The target was an ester cyclase from the Terrabacteria group.

Target sequence: MVSDLDAAHHELSLSTPTPRRHAMSSTQELKARARRLAEEVFGQGDLAVADELVSADYAHNVPGDQPTPGLAGLKEWVTLMHRTFPDFHVIVEDEIAEGDRVVQRLTTRGTHQGELLGVPPTGKKVSIPVIEINRVGPDGKFVEHWSSVDLLGLLQQLGALPTELSAQA

Starting minibinder: SSREEQIRRVERILRRIDEALEILERIRERLKEREANDGDPDVALELWMVSYAEAVLEELKDRFEQRLRALRAQQ

The predicted pose of the binder on its target:
């Protein structure tokens, strides 16, 4: 009887499944990778870190069709932002992670020093909120994102679009 | 506020949306001229930014037009 119970415990121990990769990704580790994506890749323009963190087939779930898919498209966006705003940087205001997803509330900032959308450099400082959701794949790289970026606010801060209608006196 | 004030506010918002859409169309035209002449790969990203902003404004326009019709129908 005692031997049978010991054998059963041994069998259960041997057949214990390895935790799934998504379940093994700690909330803190997922947040740390997402923070590096925000601060180092986007905020510092470190494209080598992008190769480390992001899948080549990275899916962009954004309004309209982003012209270049995958990691290459992410790199093109980062390059444009740093050419337009050489001091571009990202502040991670909040992070929530569950399962294979991390949500970040971000503030992006920069000084307008390169031509964008036909607007020559204005020297204006911009501050744009972003909500970003990233999903991690089995190998620990980000495989897709959903993004909400205040592009109207950006264009208004650059002076390309009117900021508001007069309330009328 | 009066219903008449609400109608005037919505009408002002719609005019500002139309002004913004017109500006975005001029930006698109200039970007397309650049693309044809220079083949600048950044133009595709900038065109996407214009399309993003246009989509948001068109959705807002539809919502405010519906609101305006509802306000006028109550008079």

All structures and binding changes described here were predicted computationally, not measured.

## Variant 1: L45I

L45, on the binder's second helix, lay against the target's P67, E76, W77 and L80. With L45I, the binder was predicted to hold the target about as before. Isoleucine lost P67 but kept the other contacts, which apparently sufficed. The starting design remained the current lead.

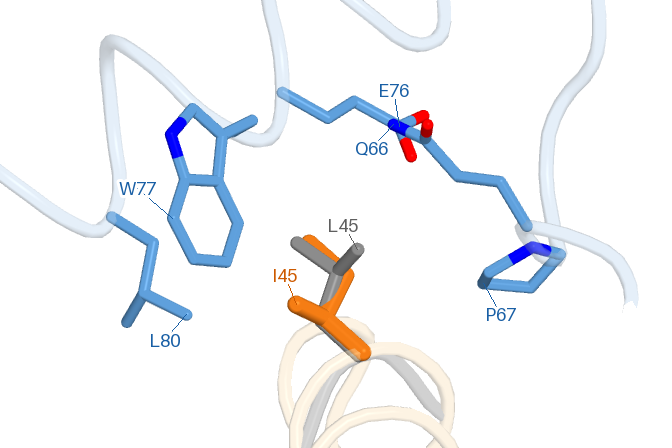
L45I beside target Q66, P67, E76, W77 and L80, with the old side chain gray, the new one orange and the target's residues blue. Only one of the repeated predictions is pictured each time, with dashes for its possible hydrogen bonds; a bond that most other predictions lack is treated as absent in the text.

## Variant 2: A44G

The neighboring binder residue, A44, rested on target P67. Put simply, A44G left predicted binding about the same, and it was not kept. Glycine only grazed the proline, suggesting that the alanine methyl contributed little.

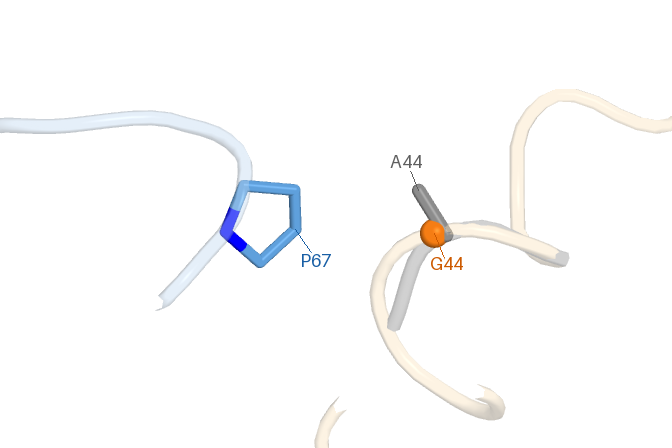
A44G next to target P67.

## Variant 3: A20V and A53K

Binder A20, on the first helix, brushed target L161, while A53, on the second, brushed L155. The double mutant looked like a large step backward in predicted binding and was dropped. No reliable bound arrangement emerged. Putting a charged lysine among the target's leucines was a plausible cause, but the valine could also have contributed.

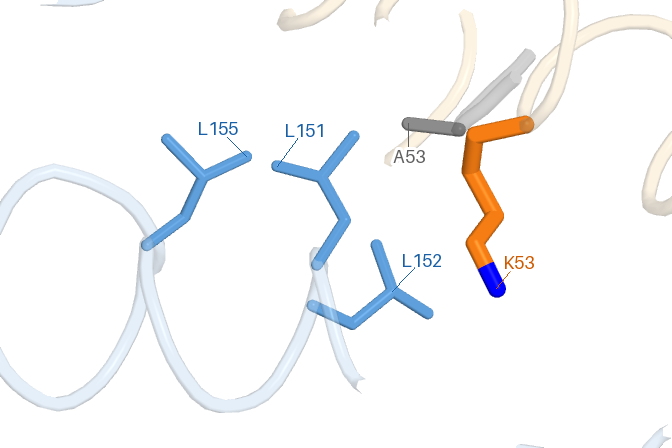
A53K near target L151, L152 and L155.

## Variant 4: L24I

L24, on the binder's first helix, leaned against target L161. As a variant of the current lead, L24I was predicted to be about equally effective, and was set aside. Isoleucine kept the contact, so either hydrophobic shape seemed acceptable.

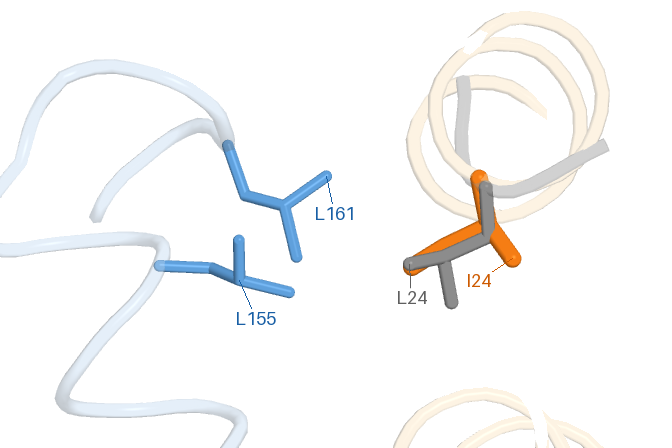
L24I with target L155 and L161.

## Variant 5: S51G

S51, on the binder's second helix, made no persistent contact with the target. Relative to the current lead, S51G was expected to bind much the same. Glycine made no lasting contact either, consistent with a position outside the interface, and the serine stayed.

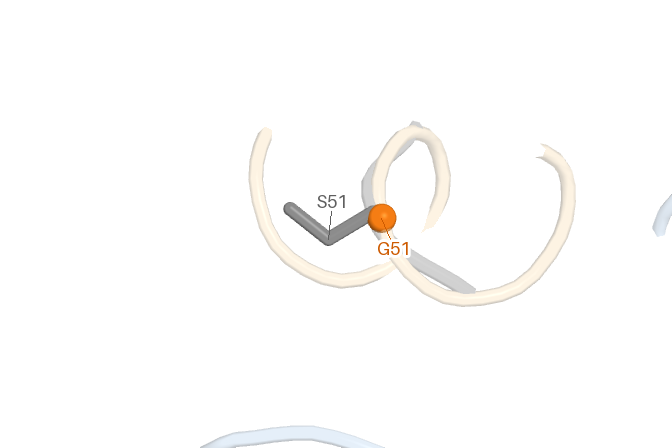
S51G, with no target residue close enough to draw.

## Variant 6: E46H

Binder E46, on the second helix, lay along the target's loop residues L116 and L117 and hydrogen-bonded to the L117 backbone. With E46H, the modelled binder held the target less avidly, so glutamate was retained. Histidine preserved those interactions and added target L80, although binder R16 lost its hydrogen bond to the target's E164 backbone. The local contacts did not explain the decline.

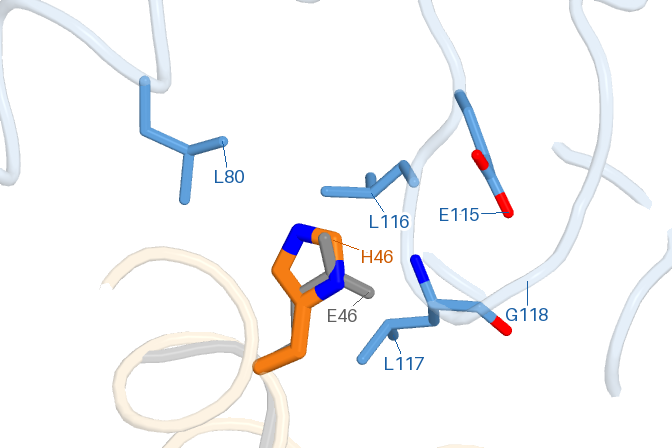
E46H among target L80, E115, L116, L117 and G118.

## Variant 7: L31K and V50F

Binder L31, on the first helix, and V50, on the second, each skimmed target L117. Together, L31K and V50F made the binder stick far less tightly in the prediction, and both were discarded. Lysine only grazed target E115, while phenylalanine settled against L117. Losing a hydrophobic side chain or adding a bulky ring may have disturbed how the binder's helices fitted together, but the two effects could not be separated.

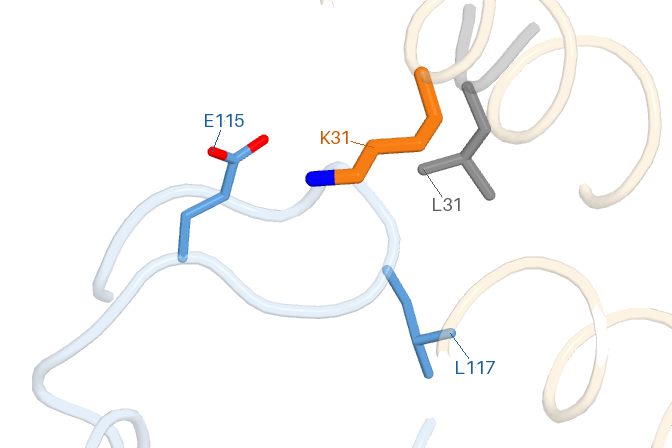
L31K near target E115 and L117.

## Variant 8: M49V

M49 reached from the binder's second helix to target W77, L116, L117 and L151. The M49V mutant looked like a step backward in predicted binding and was not adopted. Valine kept only W77, probably because its short, branched side chain could not span the hydrophobic surface that flexible methionine covered.

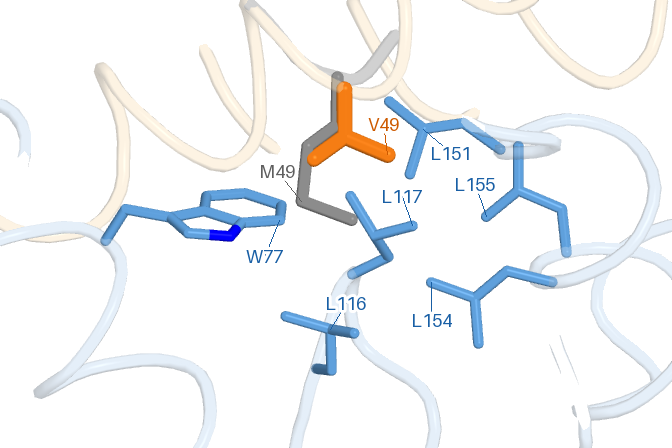
M49V amid target W77, L116, L117, L151, L154 and L155.

## Variant 9: F64N

Binder F64, farther along the second helix, had no sustained contact with the target. F64N was predicted to be a stronger binder and became the current lead. Asparagine did not engage the target either, though binder R16 now lay against target E164. Any benefit was presumably indirect, and the contacts offered no clear explanation.

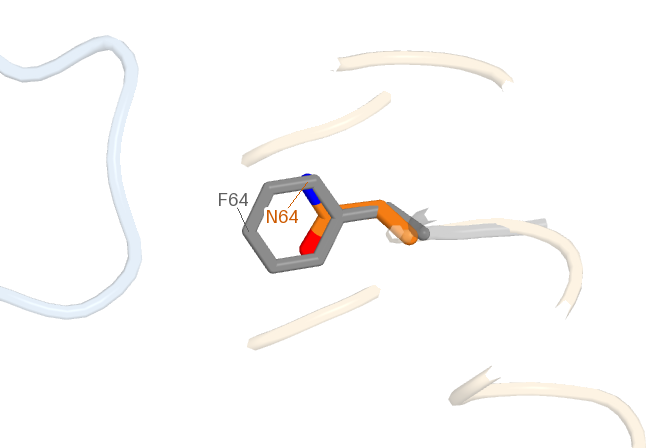
F64N, with no target residue within drawing range.

## Variant 10: A44S and Y52Q

On the binder's second helix, A44 touched target P67, while Y52 lay against P63 and L151 and hydrogen-bonded to the V149 backbone. Relative to the current lead, A44S with Y52Q was predicted to bind better, and both joined F64N in the lead.

Serine made no stable contact in this model. Glutamine still touched P63 and L151, but hydrogen-bonded to the P63 backbone instead. Elsewhere, binder I17 gained target L165, while binder R16, D42 and W48 lost packing against target E164, L80 and W77, respectively. A flexible amide may have suited the P63 loop, although neither substitution was tested alone.

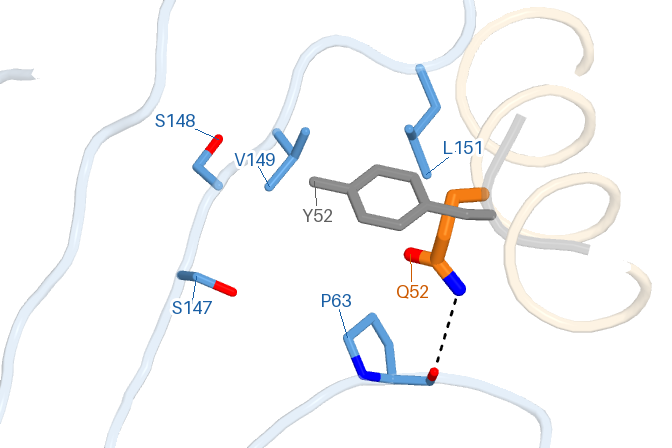
Y52Q beside target P63, S147, S148, V149 and L151.

## Variant 11: L45I in the new background

Binder L45 now touched target E76, W77 and L80. With L45I, the binder was expected to hold the target much as before, so leucine stayed. Isoleucine kept the same partners, and binder D42 and W48 regained target L80 and W77, respectively. Extra contacts evidently did not guarantee a better prediction.

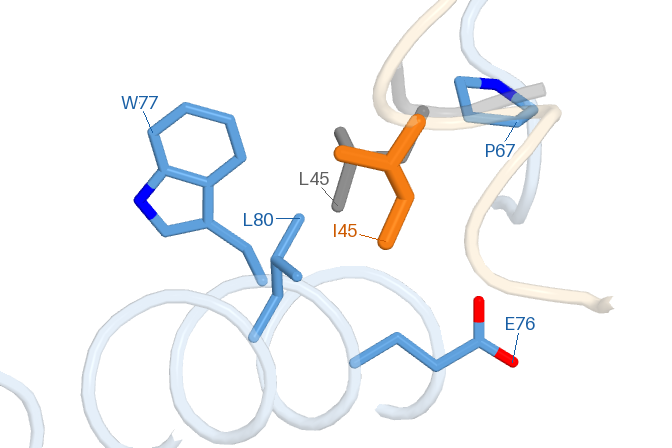
L45I with target P67, E76, W77 and L80.

## Variant 12: R16M

R16, on the binder's first helix, formed a salt bridge with target E164 in the current lead. Put simply, R16M loosened the predicted grip, and arginine was kept. Methionine lay against E164 and L165, while binder A20 lost its contact with target P162. Nonpolar packing apparently could not replace the charge pairing.

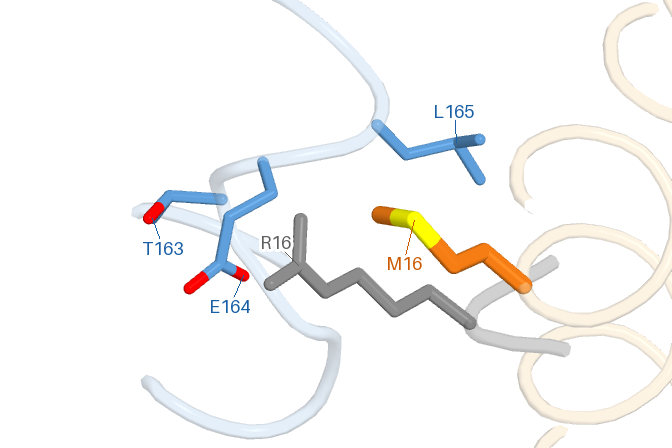
R16M alongside target T163, E164 and L165.

## Variant 13: L45V

Binder L45, still against target E76, W77 and L80, was shortened to valine. In the prediction, L45V looked like a wash, and the lead was unchanged. Valine kept those neighbors. Binder R28 gained a salt bridge to target D65, L47 also met D65, and S44 hydrogen-bonded to the target's T68 backbone, while binder W48 lost its hydrogen bond to the target's P63 backbone. These shifts may have balanced out, and position 45 again seemed tolerant of aliphatic side chains.

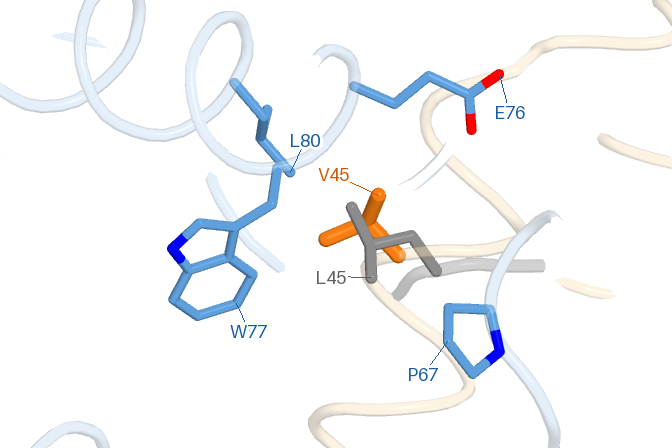
L45V facing target P67, E76, W77 and L80.

## Variant 14: I17Y and M49G

Binder I17, on the first helix, contacted target L165, and M49 spanned target W77, L116, L117 and L151. As a variant of the current lead, I17Y with M49G was a far weaker binder by prediction, and was rejected. Tyrosine kept L165 and added a hydrogen bond to its backbone, but glycine hardly reached L117 and L151. New contacts from binder L31 to target L117 and binder W48 to target D65 did not compensate. Given the M49V result, removing methionine was the likelier cause, though tyrosine's share remained unknown.

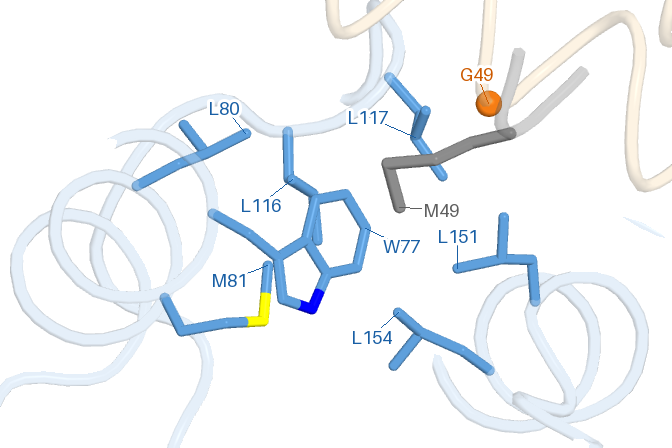
M49G surrounded by target W77, L80, M81, L116, L117, L151 and L154.

## Variant 15: A53I

Binder A53 made only glancing contact with L152 and L155 on a target helix. Relative to the current lead, A53I was predicted to bind better and was adopted. Isoleucine nestled against L151, L152 and L155, although binder M49 lost target L116 and binder V56 lost target L152. It probably filled hydrophobic space that alanine had left open, suggesting that any trouble from the earlier lysine owed more to charge than to bulk alone.

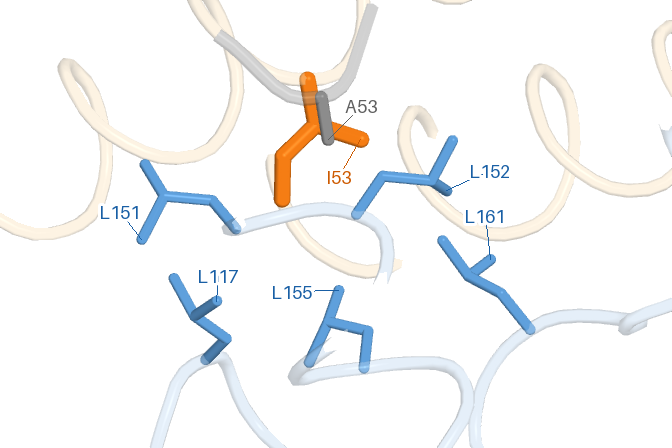
A53I among target L117, L151, L152, L155 and L161.

## What the predictions favored

The best design combined A44S, Y52Q, A53I and F64N. It had a confidently modelled interface and was predicted to bind far better than the starting design.

Final sequence: SSREEQIRRVERILRRIDEALEILERIRERLKEREANDGDPDVSLELWMVSQIEAVLEELKDRNEQRLRALRAQQ

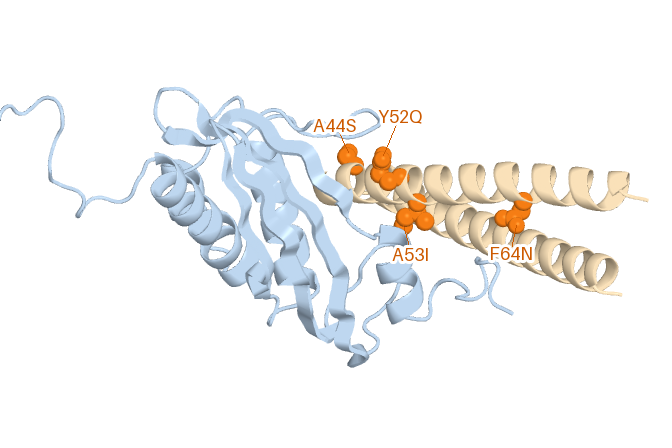
The final complex, with the target pale blue, the binder pale orange and side chains that differ from the start as orange spheres.

The predictions favored a hydrophobic center on the binder's second helix: a long, flexible methionine at 49 reaching target W77, L117 and L151, and isoleucine at 53 against the target's L151, L152 and L155. Binder position 45 accepted leucine, isoleucine or valine. Binder W48, never varied, and Q52, introduced alongside S44, both hydrogen-bonded to the target's P63 backbone. Along the first helix, binder I13 and I17 covered target L165, and leucine or isoleucine at 24 suited target L161.

Around that center, the predictions preferred arginine at binder position 16, paired with target E164, and glutamate over histidine at 46. Binder R34 and D42 formed salt bridges with target E115 and R83, though their value went untested. Away from the interface, asparagine was favored over phenylalanine at binder position 64. The predictions argued against shortening M49 or replacing R16 with a nonpolar residue and, less certainly because these substitutions came in pairs, against lysine at 31 or 53, valine at 20 and phenylalanine at 50.